Engineer: The target is UDP-3-O-acyl-N-acetylglucosamine deacetylase from Synergistota: MTEAFGLKDEASFKGVGIHTGVSSEVLVAPSEKRGLFFAFPGGIFPVQSAVADGTARGTTLVFPDGSRVMTVEHLLAALAGLGVWSALLSPLGPEIPALDGSARPFVEALAPLREPGWDVAPIAVAREIAFGDSRGGFMGVIPSDRFEITCSIRYDSSAIGAQVYEGVVTSDVFAGDIAPARTFVLDSEIAGIRDRGLGRGGTADNVLVIGDGDPLPTSTYRVPEEPIRHKVLDLVGDLATLGRPLKGRVIAHRAGHRMHLDLVRRIRRGLLLF

The starting minibinder is: MRIELEYSNDRVRIYRATVDGQEYVVLYTASGNVFAFHIRSRSLRFYSASDLDDDVLDAFDAAARR

Structure prediction before any mutation:
């Protein structure tokens, strides 16, 4: 059993969806059951019942009745990062609000609401999983008694270059090091994102825009190496779609939502075989 | 064994390595974690740098100096 929390009260988050530009709200409430659940007019579903799609620069969940919600990764990261594995999420719009583009507003609201005594059986990785793409990006997980991450990125932009984050991701580490990290975009990518009908709610208040030129001044970042820390945030959120805490060392090199969710599917497949 | 540095900074070195015709992406972190991803088989090996032979460590260091 892994120590886990429920919630003793509800919280509401309102704001614009980063991709849709639509005003949205999500209610996060106590659940009577262990698990992360999404509530829609058609029913209540555990997160792991969804088909998770990572192809639109964010994670979209599609539930068995066709109900869907976009951009769940930051809210799920906040819940998982705080050790909250019993909650009921009620989206009241098509997309989870972007807020400041990080998990910090979720953590700040939800951390004081944690209720102990909701311990859960973790997913303990029994065998190595590894995969990658033709461009040299890869992911894997190997057995560990802890939740550990080694995450790296490499961008041609000298403002980011190569960055790595590694360590055991405890609730204190997540809240302090990871949660404040904002989503980011290269300035050169913005036109392409908009041409795909995405990023309509992106603003300087919810996206860290990184130029292709000289490195940004350190006073622009909230935390050291904010880009890699946001990549870790997204990974934690995407892994939370497993519905239970993971014990393993996760390795991610030049990965994104699609590869994160591929890892989730591979982990779930391994559970069915054991 | 041919090892080519693709990128480095004070936190990480990223290599492309070829060993007996097999290609790897190698992540070598400043904390001493080494991850070798064999592209064809999609297998990943984890090493502590402290457990690697000195000649292997010297080869990584030499590639980083070029």
């Amino acid at each position: 059993m892994t120590e886990a929390f429920g919630l003793k009260d509800e919280a509401s988050f309102k704001g614009v969806g980063i991709h849709t530009g639509v005003s949205s709200e999500v209610l996060v409430a106590p659940s009577e059951k262990r698990g992360l659940f999404f509530a829609f007019p058609g029913g209540i579903f555990p997160v792991q019942s969804a088909v998770a799609d990572g192809t639109a620069r964010g994670t979209t969940l599609v539930f068995p009745d066709g109900s869907r919600v976009m951009t769940v990764e930051h809210l799920l990261a906040a819940l998982a990062g705080l050790g909250v594995w019993s909650a009921l999420l009620s989206p009241l719009g098509p997309e989870i609000p972007a807020l400041d583009g990080s998990a910090r507003p979720f953590v700040e609201a939800l951390a004081p609401l944690r209720e102990p005594g909701w311990d859960v059986a973790p997913i303990a990785v029994a065998r190595e999983i590894a995969f990658g793409d033709s461009r040299g990006g890869f992911m894997g997980v190997i057995p560990s008694d802890r939740f550990e991450i080694t995450c790296s990125i490499r961008y041609d932009s000298s403002a980011i270059g190569a960055q790595v984050y590694e360590g055991v991701v405890t609730s204190d580490v997540f809240a302090g090091d990871i949660a404040p990290a904002r989503t980011f975009v290269l300035d050169s990518e913005i036109a392409g994102i908009r041409d795909r009908g995405l990023g309509r709610g992106g603003t300087a208040d919810n996206v860290l825009v990184i130029g292709d030129g000289d490195p940004l001044p350190t006073s622009t970042y909230r935390v050291p190496e904010e880009p890699i820390r946001h990549k870790v945030l997204d990974l934690v959120g995407d892994l939370a779609t497993l519905g239970r805490p993971l014990k393993g060392r996760v390795i991610a090199h030049r990965a994104g939502h699609r590869m994160h969710l591929d890892l989730v599917r591979r982990i779930r497949r391994g559970l069915l075989l054991f | 064994m041919r090892i080519e540095l693709e990128y480095s900074n004070d936190r990480v070195r990223i290599y492309r390595a070829t060993v007996d015709g097999q290609e790897y992406v190698v992540l070598y972190t400043a904390s001493g974690n080494v991850f070798a991803f064999h592209i064809r088989s999609r297998s990943l090996r984890f090493y502590s740098a402290s457990d690697l032979d000195d000649d292997v460590l010297d080869a990584f260091d030499a590639a980083a100096r070029r």

Analyst: All structures and binding effects here are computed predictions, not experimental findings.

Engineer: Up, down, or flat: binding after p.Asn9Arg+p.Ser43Lys+p.Leu44Phe? Binder Asn9, on strand 1, hydrogen-bonds to the backbone of target Ala162. On binder strand 5, Ser43 grazes target Ala130, and Leu44 rests against target Ala130, Phe138 and Ile251.

Analyst: Sharply down, by prediction. Arg9 forms a salt bridge with target Glu225, while binder Arg11 loses its own. Lys43 remains peripheral, and Phe44 adds target Gly140. The arginines may compete for one partner, or the ring may be too bulky.

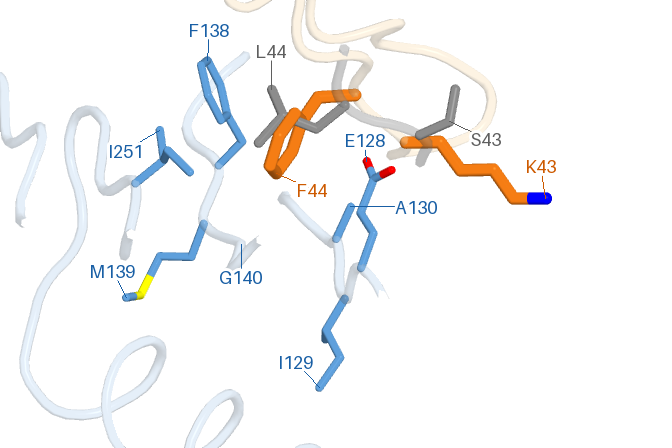
The changes p.Ser43Lys+p.Leu44Phe near target Ala130, Phe138 and Ile251, with old side chains gray, new ones orange and target residues blue. Here and below, any dashes link polar atoms that lie close in one sampled model; the description keeps to bonds found in a majority of the models.

Engineer: Is binding lost with p.Arg11Phe+p.Leu44Ala? Binder Arg11, in a loop, pairs with target Glu225 and bonds to the backbone of target Val164. Leu44 covers the hydrophobic patch around target Phe138.

Analyst: Yes, predicted binding declines steeply, and the variant cannot be placed reliably on the target. Losing a salt bridge and most of the leucine's packing surface could both contribute.

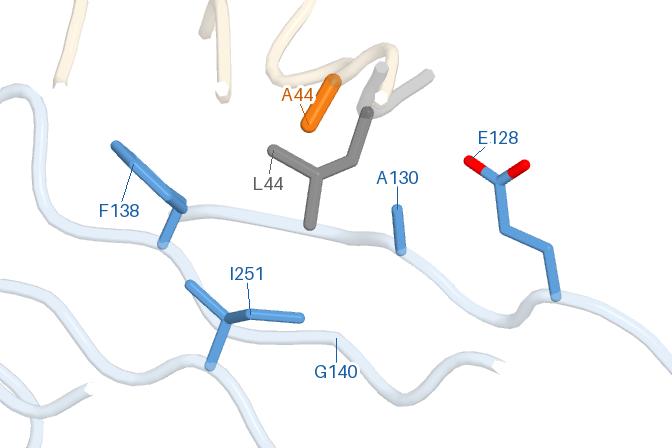
The change p.Leu44Ala beside target Ala130, Phe138 and Ile251.

Engineer: True or false: p.Leu27Asp+p.Arg42Glu would outperform the parent sequence in binding. Leu27, on binder strand 3, touches target Ser152, and Arg42, on strand 5, bonds to the backbone of target Gly132.

Analyst: False, it is expected to underperform badly, with no dependable bound arrangement. Burying aspartate in place of leucine is probably costly, and glutamate's side chain cannot donate a hydrogen bond as arginine's does.

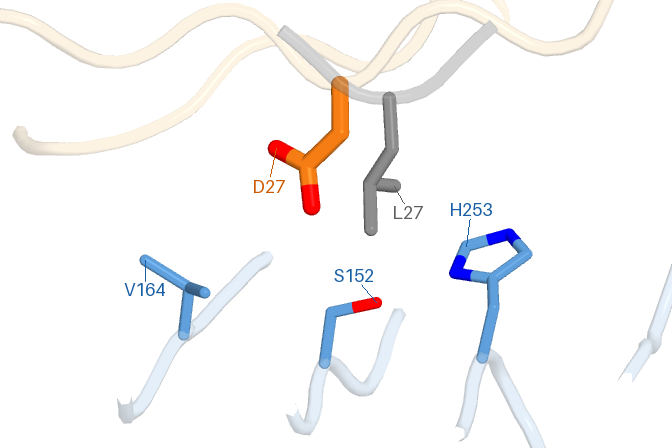
The change p.Leu27Asp, overlaid on the parent's pose, near target Ser152, Val164 and His253.

Engineer: How would p.Glu6Leu+p.Phe37Ile+p.Arg42Glu change the interaction? Glu6, on binder strand 1, skims target Arg154. Phe37, on strand 4, lies against target Phe131, Gly132 and Phe138, and Arg42 bonds to that same glycine.

Analyst: It would weaken it greatly, the predictions say, although Glu42 meets target Phe131 and pairs with target Arg266. Leu6 has no lasting contact, Ile37 misses target Gly132, and binder Ile14 and Leu44 lose some packing. The flat ring may help seat neighboring strands.

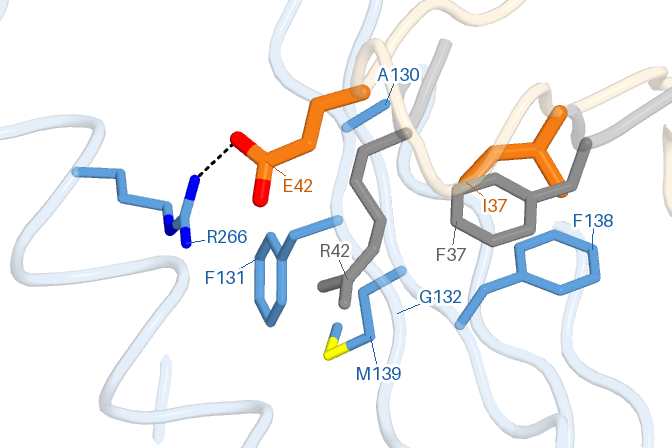
The changes p.Phe37Ile+p.Arg42Glu with target Phe131, Gly132, Phe138 and Arg266.

Engineer: Up, down, or flat after p.Tyr7Asp+p.Val25Asn+p.Ala30Gly? Tyr7, on binder strand 1, lies over target Arg154, Gly161 and Ala162, bonding to the alanine's backbone. Val25, on strand 3, touches target Gly136 and Phe138. Loop residue Ala30 has no stable contact.

Analyst: Predicted binding goes up, and this becomes the parent sequence. Asp7 forms a salt bridge with target Arg154, Asn25 bonds to the backbone of target Gly136, and Gly30 brushes target Glu166. Binder Asn9 gains a bond to target Glu225, while Arg42 loses its bond to target Gly132. The new charge pair plausibly helps, but no change is isolated.

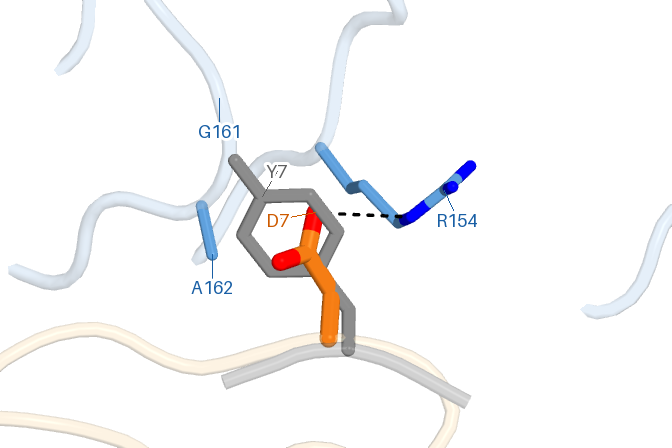
The change p.Tyr7Asp beside target Arg154, Gly161 and Ala162.

Engineer: Is binding lost with p.Glu6Asp+p.Val12Glu+p.Leu44Asn? In this parent, Glu6 pairs with target Arg254, and Val12, on strand 2, touches target Ala162 and Val164. Leu44 contacts target Phe138 and Ile251, with a backbone bond to target Glu128.

Analyst: Yes, computed binding falls heavily, leaving no trustworthy pose. Glu12 and Asn44 put polar groups where nonpolar surfaces meet, which likely costs hydration without supplying partners.

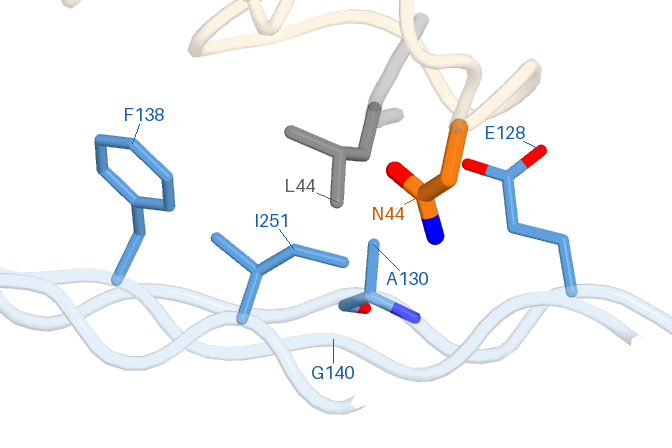
The change p.Leu44Asn, overlaid on the parent's pose, near target Glu128, Phe138 and Ile251.

Engineer: True or false: p.Asp7Tyr+p.Asn25His+p.Ser31Leu would outperform the parent sequence. Asp7 pairs with target Arg154, Asn25 bonds to target Gly136, and loop residue Ser31 bonds to target Glu166.

Analyst: False, it is predicted to fall far short. Tyr7, His25 and Leu31 still touch those partners, but the salt bridge and hydrogen bonds disappear. Packing alone seems a poor substitute at these polar sites.

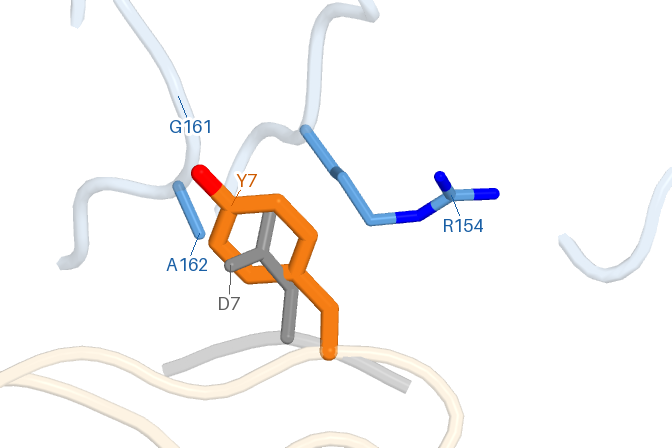
The change p.Asp7Tyr with target Arg154, Gly161 and Ala162.

Engineer: How would p.Asn9Glu+p.Thr29Tyr+p.Asn33Glu affect the interaction? Asn9 bonds to target Ala162 and Glu225. Thr29 and Asn33, on binder strands 3 and 4, both bond to target Glu166.

Analyst: It would weaken it severely in the model, and no clear docking emerges. Each new glutamate would face a target glutamate, suggesting repulsion, and tyrosine may not fit the threonine's space.

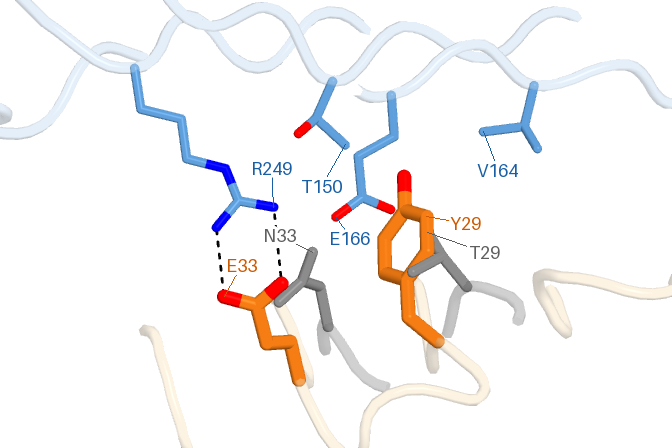
The changes p.Thr29Tyr+p.Asn33Glu near target Thr150, Glu166 and Arg249.

Engineer: Up, down, or flat after p.Asn9Ile+p.Ser31Asn+p.Leu44Ile? Asn9 bonds to target Ala162 and Glu225, Ser31 to target Glu166, and Leu44 engages target Glu128, Phe138 and Ile251.

Analyst: Far down, as modelled. Asn31 keeps its bond, but Ile9 only leans on target Ala162 and Val164, and binder Arg11 loses its salt bridge. Ile44 touches just target Ala130, so shape may matter there as well as hydrophobicity.

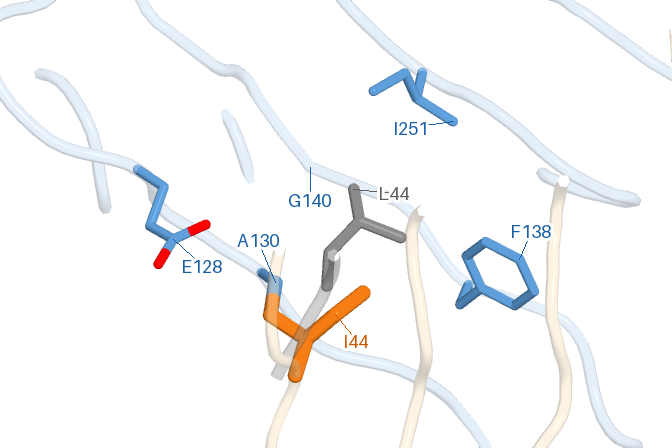
The change p.Leu44Ile among target Ala130, Phe138 and Ile251.

Engineer: Is binding lost with p.Arg11Leu+p.Leu27Lys? Arg11 pairs with target Glu225, and Leu27 sits against target Ser152.

Analyst: Yes, a large decline is predicted, and the binder's placement is uncertain. Leucine cannot keep the salt bridge, and Lys27 would probably bury an unpaired charge.

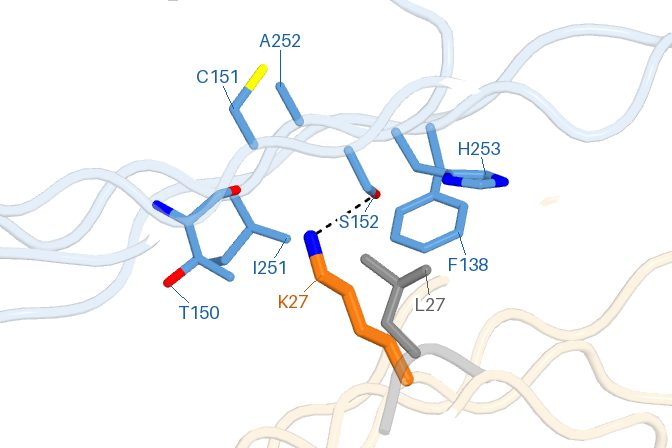
The change p.Leu27Lys near target Phe138, Ser152 and His253.

Engineer: True or false: p.Asp7Tyr+p.Ser8Leu+p.Arg45Tyr would outperform the parent sequence. Asp7 pairs with target Arg154, its neighbor Ser8 grazes target Ala162, and Arg45, on binder strand 5, pairs with target Glu128.

Analyst: False, it is expected to underperform. Tyr7 merely rests on target Arg154, while Leu8 and Tyr45 make no persistent contact. Losing these salt bridges is a likely cause, and binder Arg42 also comes near the like-charged target Arg266.

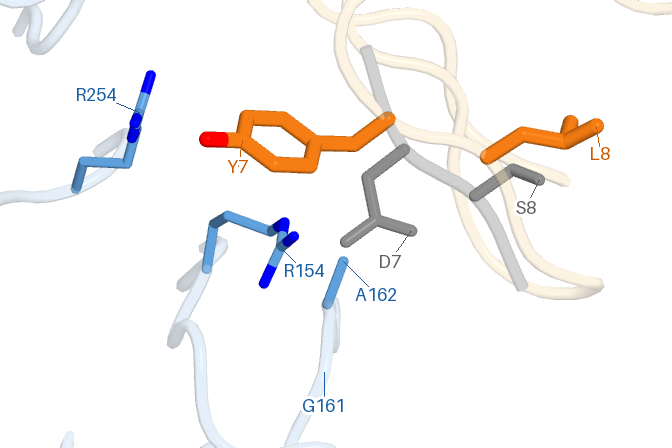
The changes p.Asp7Tyr+p.Ser8Leu with target Arg154, Ala162 and Arg254.

Engineer: How would p.Phe35Tyr+p.Arg42Gln change the interaction? Phe35, on binder strand 4, nestles against target Thr150, Arg249 and Ile251. Arg42 now only skims target Ala130, Phe131 and Gly132.

Analyst: It is predicted to strengthen it, so this becomes the parent sequence. Tyr35 keeps the ring's packing and adds hydrogen bonds to target Thr150 and Arg249. Gln42 lies against target Phe131 and bonds to the backbone of target Gly132, while binder Phe37 gains target Ala130. Both changes appear to satisfy polar groups without sacrificing packing, and either could drive the gain.

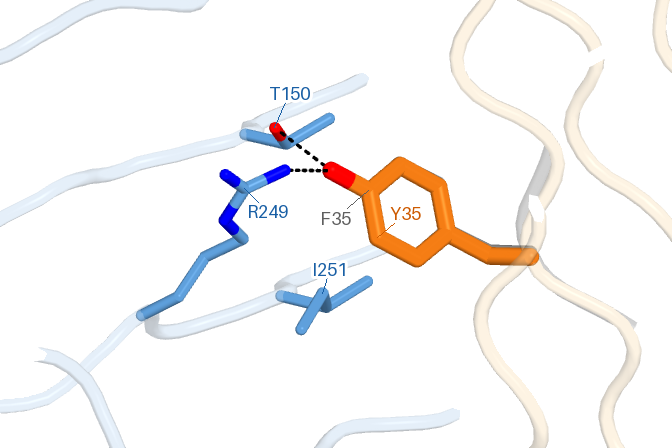
The change p.Phe35Tyr beside target Thr150, Arg249 and Ile251.

Engineer: Up, down, or flat after p.Asp7Tyr+p.Ser31Asp+p.Tyr35Phe? Asp7 pairs with target Arg154, Ser31 bonds to target Glu166, and Tyr35 bonds to target Thr150 and Arg249.

Analyst: Down, by prediction. Tyr7 and Phe35 still pack but lack those polar links, and Asp31 brings a negative charge beside target Glu166. Any of these could account for the decline.

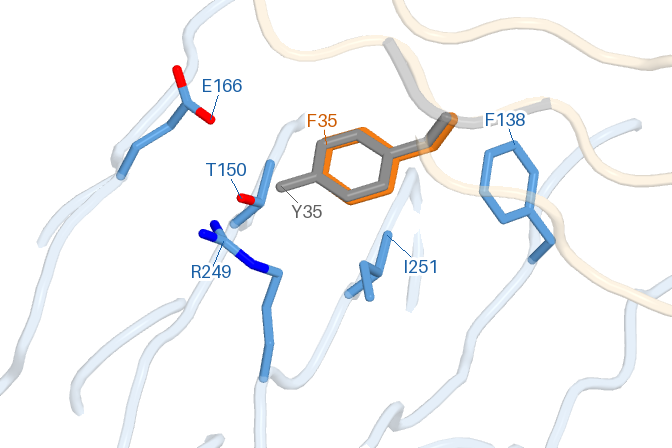
The change p.Tyr35Phe with target Phe138, Thr150, Arg249 and Ile251.

Engineer: Is binding lost with p.Asn25Val+p.Asn33Pro+p.Tyr35Phe? Asn25 now touches target Phe138, Asn33 bonds to target Glu166, and Tyr35 bonds to target Thr150 and Arg249.

Analyst: Yes, modelled binding declines. Val25 contacts target Gly136 and Phe138, Pro33 meets target Arg249, and Phe35 packs without hydrogen bonds. Target Glu166 loses its bonds to binder positions 31 and 33, perhaps because proline both removes a donor and distorts the adjoining loop.

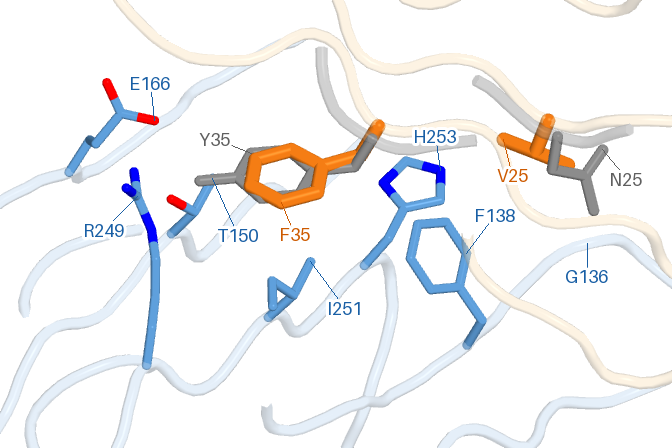
The changes p.Asn25Val+p.Tyr35Phe near target Gly136, Phe138, Thr150 and Arg249.

Engineer: True or false: p.Arg13Ser+p.Phe46Tyr would outperform the parent sequence. Arg13, on binder strand 2, has no regular target partner. Phe46, on strand 5, touches target Ile142 and Arg249.

Analyst: False, the two are predicted to roughly tie, and the parent stays. Ser13 is likewise unengaged, and Tyr46 keeps only target Ile142. Retaining a ring there is apparently enough, and the hydroxyl finds no target partner.

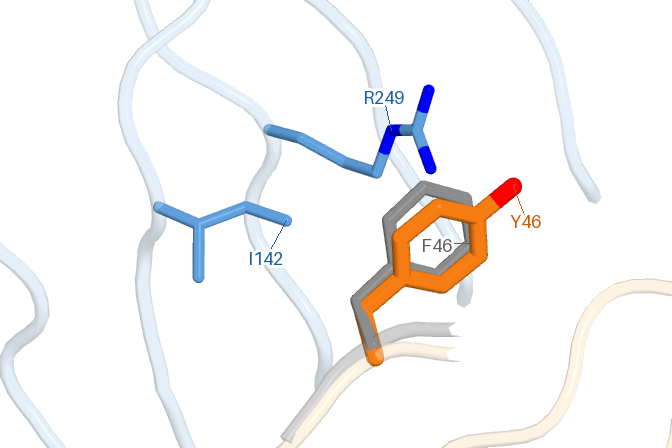
The change p.Phe46Tyr beside target Ile142 and Arg249.

Engineer: How would p.Tyr35Gln+p.Phe37Val+p.Gln42Ile alter the interaction? Tyr35 engages target Thr150, Arg249 and Ile251. Phe37 spans target Ala130 through Gly132 and Phe138, and Gln42 contacts target Phe131 and Gly132.

Analyst: It is expected to weaken it drastically, with no convincing complex. Removing both rings probably hollows out the interface, and isoleucine lacks glutamine's hydrogen-bonding amide.

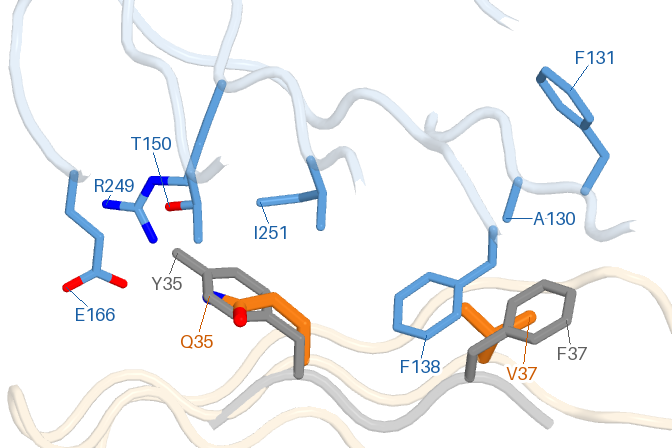
The changes p.Tyr35Gln+p.Phe37Val among target Phe131, Phe138, Thr150 and Ile251.

Engineer: Up, down, or flat after p.Glu6Asp+p.Arg11Lys+p.Leu27His? Glu6 brushes target Arg154, Arg11 pairs with target Glu225, and Leu27 now fits against target Phe138, Ser152 and His253.

Analyst: Steeply down in the predictions. Asp6 is unengaged, Lys11 keeps the salt bridge, and His27 loses only target Ser152, while binder Asp7 slips off target Ala162. Histidine may suit the site poorly, but these modest contact shifts don't explain so large a drop.

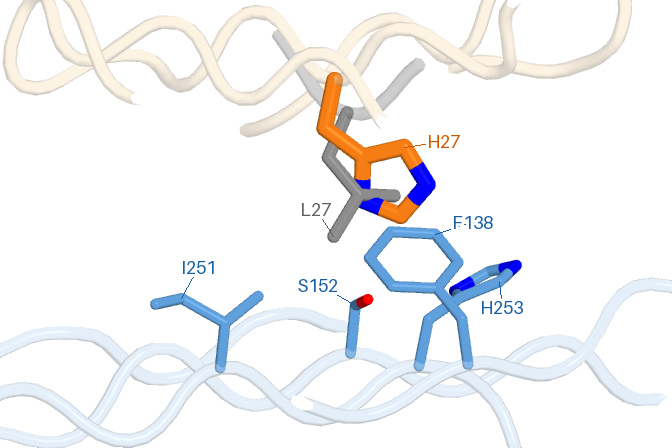
The change p.Leu27His with target Phe138, Ser152 and His253.

Engineer: Is binding lost with p.Glu6Phe+p.Leu27His? Again, Glu6 grazes target Arg154, and Leu27 contacts target Phe138, Ser152 and His253.

Analyst: Yes, predicted binding drops greatly, without a reliable pose. Both histidine variants fare poorly, which points toward a need for leucine's nonpolar shape, though both also change binder Glu6.

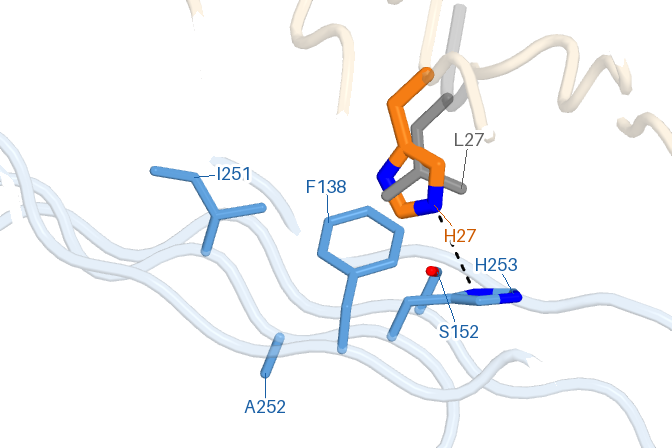
The change p.Leu27His near target Phe138, Ser152, Ile251 and His253.

Engineer: Which design is best overall?

Analyst: The one carrying p.Tyr7Asp+p.Val25Asn+p.Ala30Gly+p.Phe35Tyr+p.Arg42Gln, predicted to bind far better than the start, with a confidently modelled interface: MRIELEDSNDRVRIYRATVDGQEYNVLYTGSGNVYAFHIRSQSLRFYSASDLDDDVLDAFDAAARR

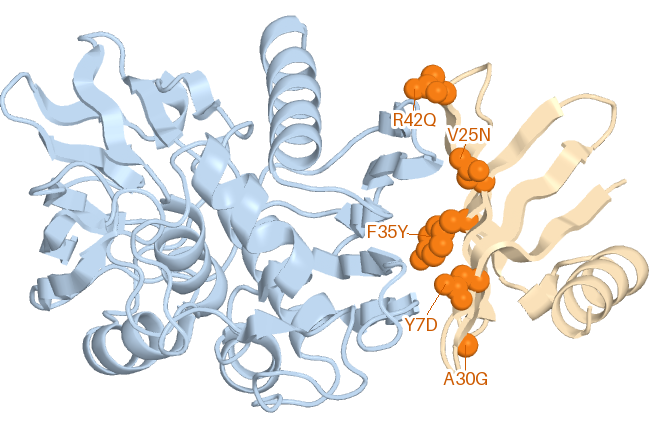
The whole final complex, with the target pale blue, the binder pale orange and side chains that differ from the start as orange spheres.

Engineer: What does this target want from a binder?

Analyst: The predictions favor a sheet with a nonpolar center and matched polar edges, though individual roles are inferred from combined changes. Binder Leu27, Phe37 and Leu44 surround target Phe138, and a ring at binder position 46 covers target Ile142. Binder Tyr35 combines packing on target Ile251 with bonds to target Thr150 and Arg249.

At the edges, they favor an acid at binder position 7 for target Arg154, and arginine at 11 for target Glu225. Neutral amides at binder positions 9 and 42 reach the target's backbone, and small, neutral hydrogen-bond donors at 29, 31 and 33 surround target Glu166.

They disfavor charged or polar residues at binder position 27, reshaping Leu44, removing the rings at 35 and 37, and placing acids opposite the target's glutamates.